# A minibinder against a Sphingomonadaceae ABM domain-containing protein

The binder covered a largely nonpolar surface of the target, an ABM domain-containing protein from Sphingomonadaceae. Two helical stretches supplied methionines and aromatic rings, edged by glutamines, an asparagine and a histidine, with a short piece of strand at one end. All structures and changes in binding described here were computed, not measured.

Target sequence: MSSAVQLFIELDLIEEKEAEFEAAFREVVDLAEKNQVRLSYDFYRDPSAPTKIYAIEKHEDADSLARHFQVAMPALQKAWACARPVRTLILGDLPGHLKTMMEQNGCIVVPTWLE

Starting binder, 79 residues: HPVSRGERFEISFLSFNAKAALEDGDEEAAGEFIDKLAALPPDEVVRTVREIMRKGNPEIARAAQRVLRQAERRARENQ

In silico complex, binder last:
Amino acid sequence: MSSAVQLFIELDLIEEKEAEFEAAFREVVDLAEKNQVRLSYDFYRDPSAPTKIYAIEKHEDADSLARHFQVAMPALQKAWACARPVRTLILGDLPGHLKTMMEQNGCIVVPTWLE
Amino acid sequence: HPVSRGERFEISFLSFNAKAALEDGDEEAAGEFIDKLAALPPDEVVRTVREIMRKGNPEIARAAQRVLRQAERRARENQ
């Protein structure tokens, strides 16, 4: 019973690094596509608080989430250097080792309740 | 020089996956994860690999010993 995994991410974008953030994100998507990892990212911001960024990241399942880390880590690190994390929720079911690792890195893992 | 948040995440990710693969008996997958640790900042890799070795699993210890020696050599070369 594998299910989709979504991330809800709240970030404080470093003001001078918006273009760098966009370029790194584009590279992440390109690397995922090259390696046949399906994912989607949607970014949102309030124009009155333009450095406050919200993102929704969708993965087919936990294995796909883990694989995108493997194939896109250098680009992800570039993107992470452009913003400060405020909150990351991981919505869905993760295997124990991945769940533990994400929690130790400040994520809140919230398992599936109602399908 | 401080390890970035991203580098710390990558080390954590590789370490957990290597341990999981070794527990499953998948030495090829574990080796791939462990080998990727060798390219990361050596002081943090040394700390992380020593924690992996402390668990006492001989197969984990052997795979990790190779990376530990390589990281320690790189750390000395950066002095």

The binder's first helix lay along this surface, with R5 near target W80, F9 and F13 in the middle, and A20 against target H97. Each step edited the best design so far, called the parent, and was compared with it. Edits always refer to the binder.

## The first helix and its edges

Step 1 was E10K/F16N. E10 had rested on target M73 and hydrogen-bonded to Q77, while F16 had covered target T100, M101 and Q104. The pair was predicted to make the binder less potent than the parent. The variant could not be placed reliably, so neither the charge reversal nor the lost ring could be singled out.

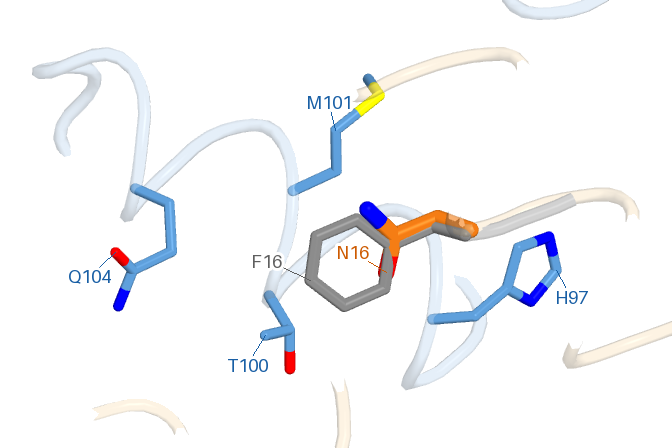
F16N beside target H97, T100, M101 and Q104, with the old side chain gray, the new one orange and target residues blue. In every panel, a dashed line is a polar contact in that particular model; a bond that most other predictions lack is treated as absent in the text.

Step 2, E10W/F16H/A20Q, changed the same two residues plus A20, which had touched target H97. The modelled complex was about as tight as the parent's. W10 lay against target Q70 and M73, without the bond to Q77. H16 kept target T100 and M101 and hydrogen-bonded to Q104, and Q20 stayed on target H97. Gains and losses may have cancelled.

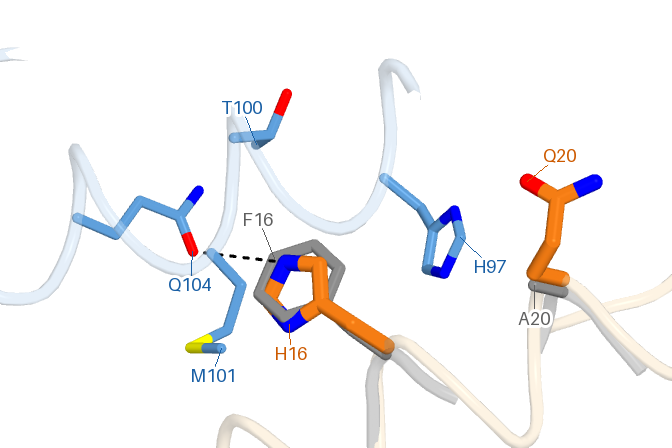
F16H and A20Q with target H97, T100, M101 and Q104.

Step 3 combined the replacements of E10 (on target M73 and Q77) and A20 (on target H97) with one at A61, which had no lasting target contact. Versus the parent, E10W/A20Q/A61S was predicted to be the stronger binder, and it became the new parent. W10 and Q20 sat as in step 2, and S61 remained off the interface. Binder S12 also reached target M101, and binder K36 hydrogen-bonded to target Q70. An indole plausibly suits a methionine surface, but no edit was isolated.

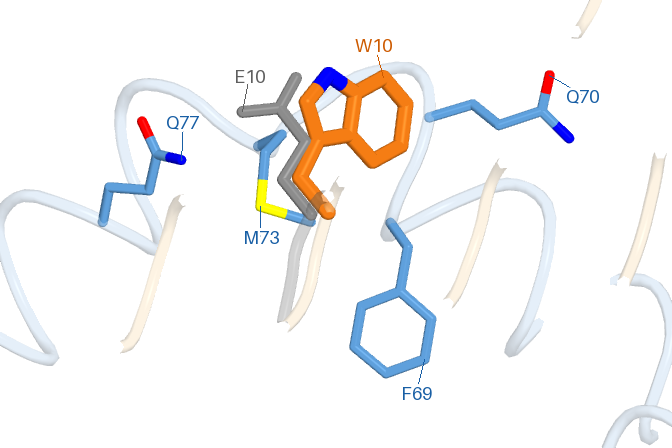
E10W with target F69, Q70, M73 and Q77.

Step 4 tested F16H alone, replacing the ring over target T100, M101 and Q104. Predicted engagement remained steady, and the parent stayed. Histidine still covered target T100 and M101 and hydrogen-bonded to Q104, so a smaller, more polar ring appeared adequate here.

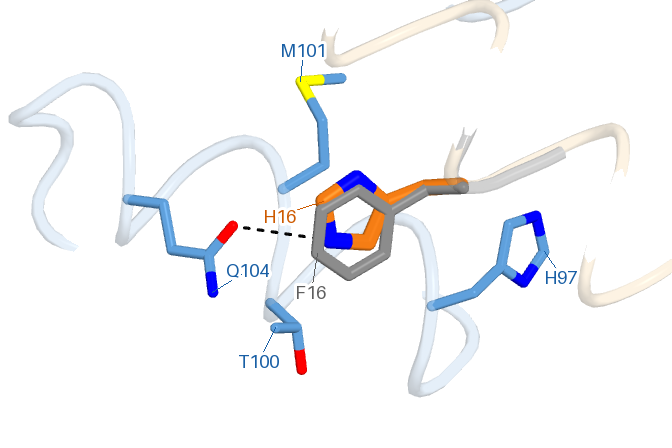
F16H with target H97, T100, M101 and Q104.

Step 5 was R5L/F16Q. R5 had hydrogen-bonded to the backbone of target W80 and A83 and leaned on W80 and P85. F16 had covered target T100, M101 and Q104. The pair came out as a large predicted loss for binding, with no dependable bound arrangement. Leucine cannot reproduce arginine's side-chain hydrogen bonds, which makes R5L a suspect, although F16Q may have contributed.

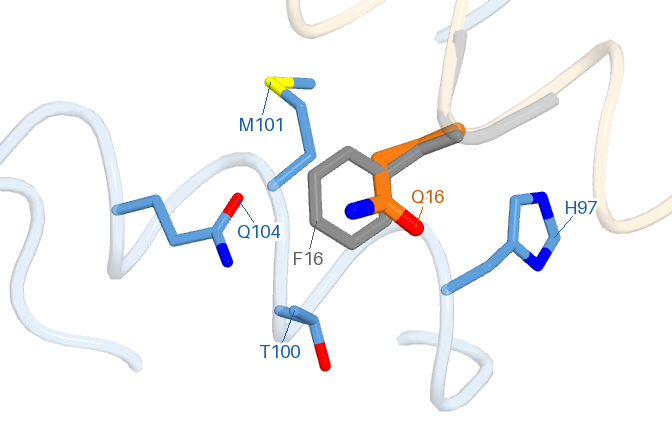
F16Q with target H97, T100, M101 and Q104.

Step 6 was E7Q/F33Y. E7 had only grazed target Q77, and F33, in the second helix, had rested against target Q70. The edits improved predicted binding and were both carried forward. Q7 and Y33 merely brushed those same partners. Binder F13 gained target L98, while binder S12 lost its hydrogen bond to target N105. These contacts did not clearly explain the gain.

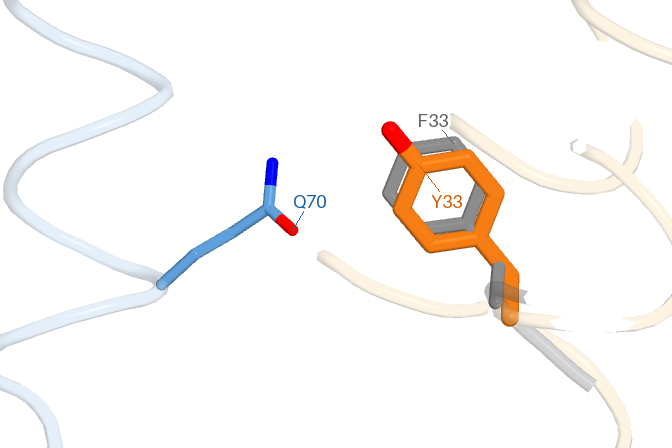
F33Y with target Q70.

## The central patch and its neighbors

Step 7, F9N, replaced a ring nestled among target F69, M73, W80, M101, M102 and N105. It was predicted to render the binder far less potent, and no trustworthy placement emerged. A small polar amide probably could neither fill this nonpolar hollow nor find enough hydrogen-bond partners in it.

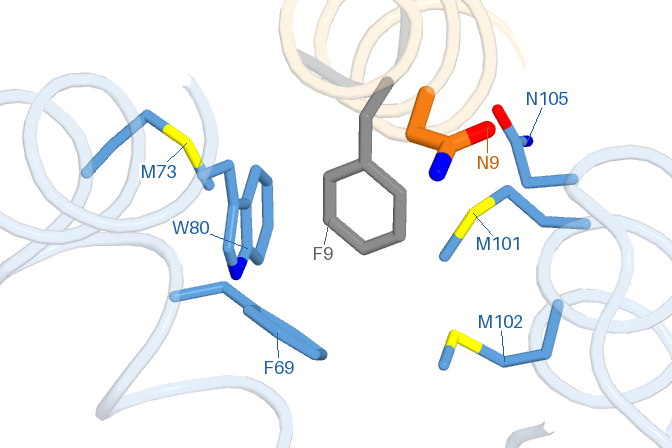
F9N, laid onto the parent's pose, with target F69, M73, W80, M101, M102 and N105.

Step 8 was Q7E/F16A, changing a glancing contact with target Q77 and the ring over target T100, M101 and Q104. The computed complex was about as tight as the parent's, and the parent was kept. E7 still skimmed target Q77, A16 touched only target M101, and binder S12 regained its bond to target N105. Despite its broad contact, the ring at 16 seemed dispensable.

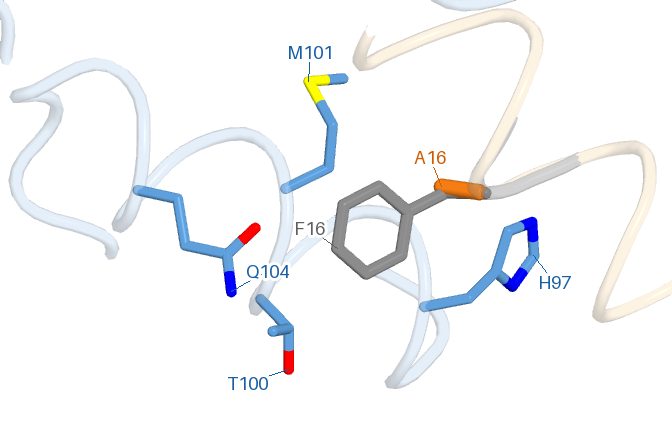
F16A with target H97, T100, M101 and Q104.

Step 9, N17D, altered a residue hydrogen-bonded to target H97. Versus the parent, the variant was predicted to be a far weaker binder. D17 kept that bond, binder S12 bonded to target N105, and binder F13 lost target L98, too little to account for the drop. One possibility is that a carboxylate paid more than an amide for being shielded from water here.

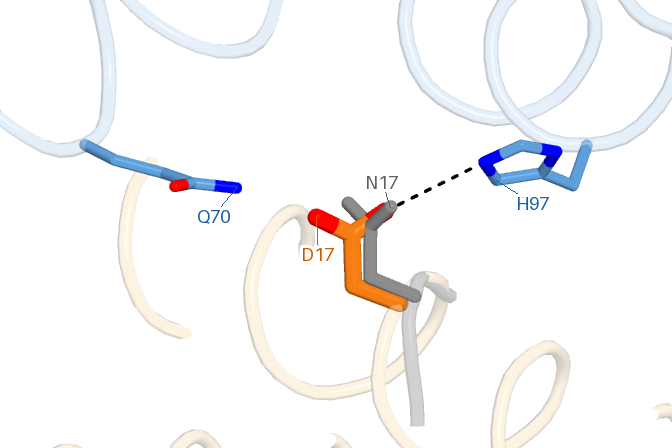
N17D with target Q70 and H97.

Step 10 was S12Y/F13K/K55L. S12 had touched target M101, and F13 had lain among target A66, F69, Q70, L98 and M101. K55, in the third helix, had leaned on target Q104. Predicted engagement faded sharply, and the bound position became uncertain. Putting a charge into the nonpolar site of F13 was a likely cause, though crowding at 12 or the change at 55 could also have mattered.

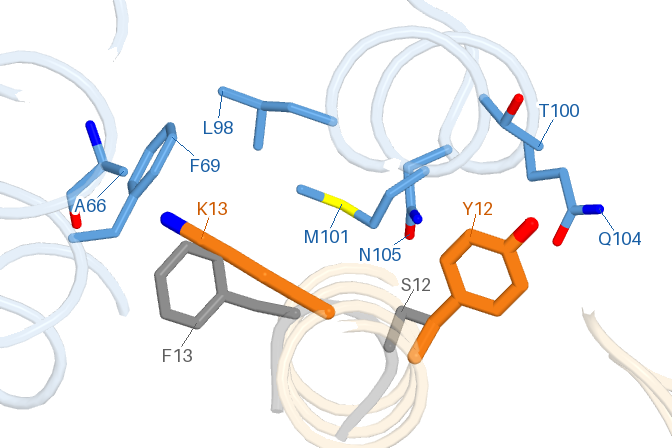
F13K and S12Y, laid onto the parent's pose, with target A66, F69, L98, T100, M101, Q104 and N105.

## Around target H97, Q104 and N105

Step 11, K19M, changed a lysine with no consistent target contact. It was a large predicted gain for binding and became the parent. M19 settled against target H97, suggesting that a flexible, uncharged side chain suited the histidine ring. Binder S12 bonded to target N105, and the backbone of binder I52 to target Q104. The gain came although binder N17 lost its bond to target H97, and binder S12 and F13 left target M101 and L98, respectively.

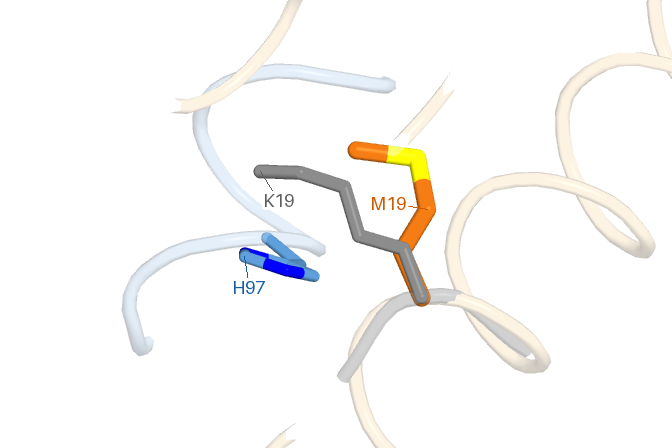
K19M with target H97.

Step 12 was F9M/S12R/K55R. F9 had filled the central hollow, S12 had hydrogen-bonded to target N105, and K55 had lain along target Q104, bonding to its backbone. Together the edits severely impaired predicted binding. M9 kept target F69, W80 and N105 but lost M73, M101 and M102. R12 and R55 preserved their predecessors' bonds, with R12 and binder I52 also resting on target Q104, while binder F13 lost target A66. An underfilled hollow was a plausible, though not isolated, cause.

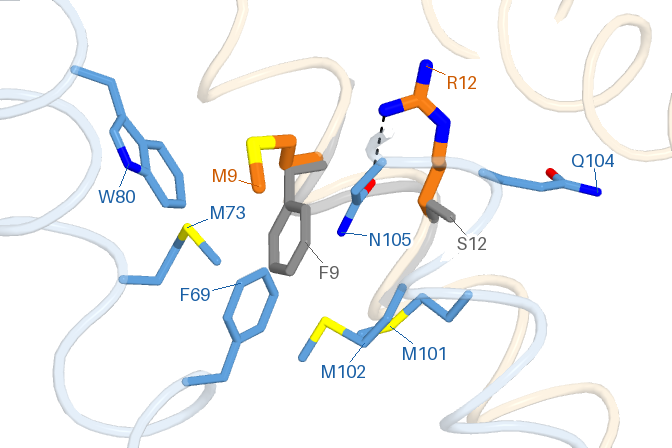
F9M and S12R with target F69, M73, W80, M101, M102, Q104 and N105.

Step 13 was Q7R/Q20E, at residues that had grazed target Q77 and rested on target H97, respectively. The pair was predicted to leave the binder about equally potent, so the parent stayed. Both contacts persisted. These peripheral positions probably had enough access to water to accommodate charge.

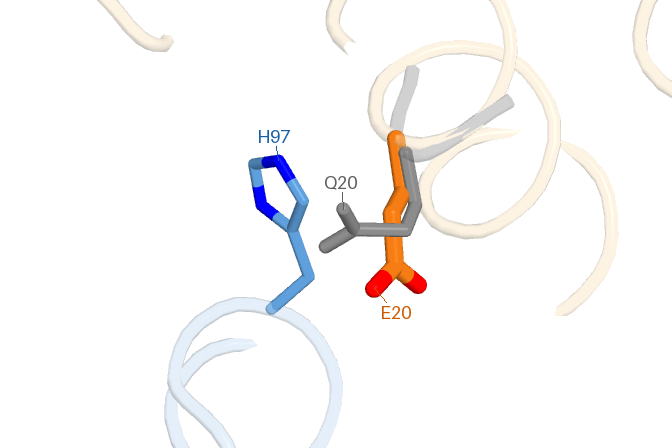
Q20E with target H97.

## The ends and flanks of the first helix

Step 14 was R5Q/M19L/Y33F. R5 had held target W80, A83 and P85, M19 had lain on target H97, and Y33 had brushed target Q70. The modelled complex was far looser than the parent's. F33 rested on target Q70, but neither Q5 nor L19 kept a steady contact. Binder G6 lost its backbone bond to target Q77, and binder I52 and K55 lost their bonds to target Q104. Binder F13 and N17 regained target L98 and H97. Shorter side chains may have released both ends of the helix.

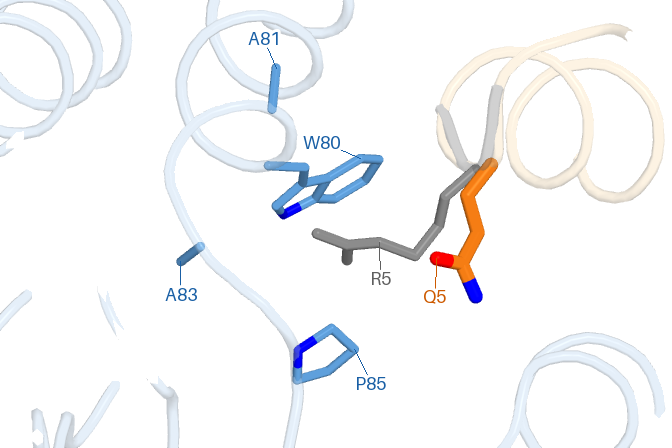
R5Q with target W80, A81, A83 and P85.

Step 15, F16Y, added a hydroxyl to the ring that now touched target H97, T100, M101 and Q104. Versus the parent, this was predicted to be the weaker binder. Y16 kept those contacts and hydrogen-bonded to target Q104, but the binder's G6, I52 and K55 bonds disappeared, while its F13 and N17 contacts returned as in step 14. Since histidine and alanine had been tolerated, the extra length may have shifted the binder.

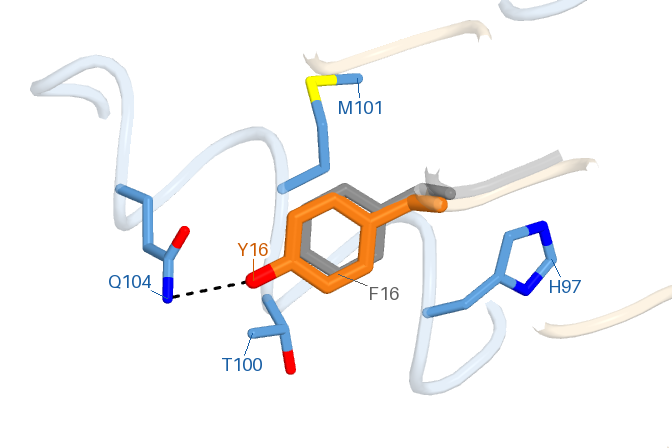
F16Y with target H97, T100, M101 and Q104.

Step 16, F13Y, put a hydroxyl on the ring among target A66, F69, Q70 and M101. Predicted engagement held steady, and the parent was retained. Y13 kept these neighbors and hydrogen-bonded to target Q70 and the backbone of A66, while binder S12 touched target M101. The new bonds perhaps only repaid the cost of taking the hydroxyl out of water.

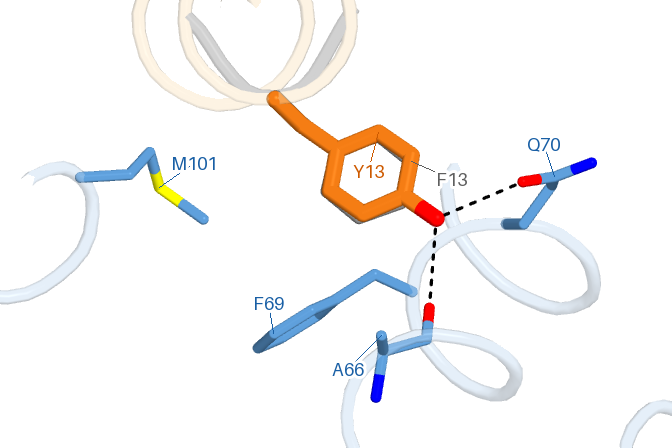
F13Y with target A66, F69, Q70 and M101.

Step 17 was S12I/Q20Y. S12 had hydrogen-bonded to target N105, and Q20 had rested on target H97. The pair amounted to a large predicted loss for binding. I12 pressed against target M101 and N105 without the bond, and Y20 stayed on target H97. Binder R8 gained a bond to the backbone of target Q104 as binder K55 lost its own, and binder F16 left target H97. Added bulk at either position may have disturbed the fit.

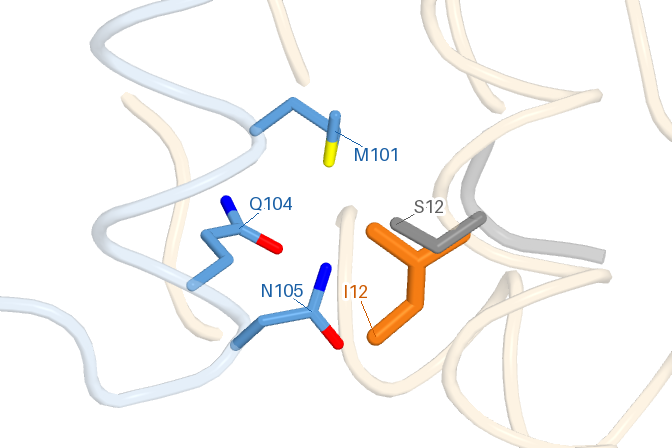
S12I with target M101, Q104 and N105.

## The final interface

The best design was that of step 11, carrying E7Q/E10W/K19M/A20Q/F33Y/A61S. It was predicted to bind far better than the start, with a confidently modelled interface.

Final binder: HPVSRGQRFWISFLSFNAMQALEDGDEEAAGEYIDKLAALPPDEVVRTVREIMRKGNPEISRAAQRVLRQAERRARENQ

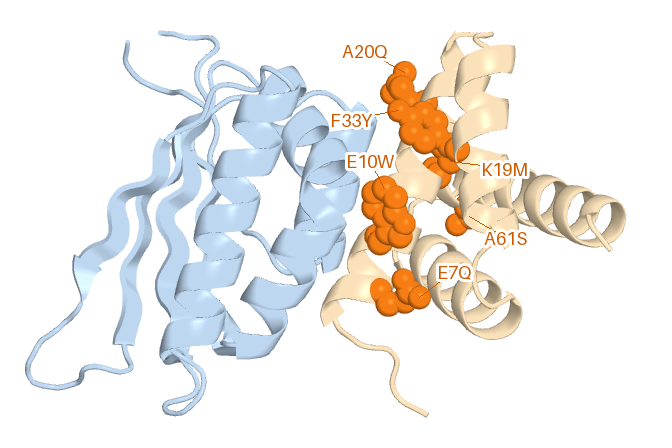
The final complex, with the target pale blue, the binder pale orange and side chains that differ from the start as orange spheres.

The predictions favored an aromatic center on the binder: phenylalanine at 9 in the hollow around target F69, M73, W80 and M101, and phenylalanine or tyrosine at 13. At the ends, they favored methionine at 19 against target H97, the only gain traced to a single edit, and arginine at 5 reaching the backbone of target W80 and A83. Tryptophan at 10 over target M73, serine at 12 beside target N105 and lysine at 55 along target Q104 completed the preferred surface, though none was tested alone. Binder positions 7 and 20 accepted charge, and 16 accepted smaller residues such as histidine or alanine.

The predictions argued against asparagine at 9, aspartate at 17 and tyrosine at 16. From combined edits, they also cautioned against methionine at 9, lysine at 13, bulk at 12 and shorter side chains at 5 or 19. An added hydrogen bond was not by itself enough to improve predicted binding.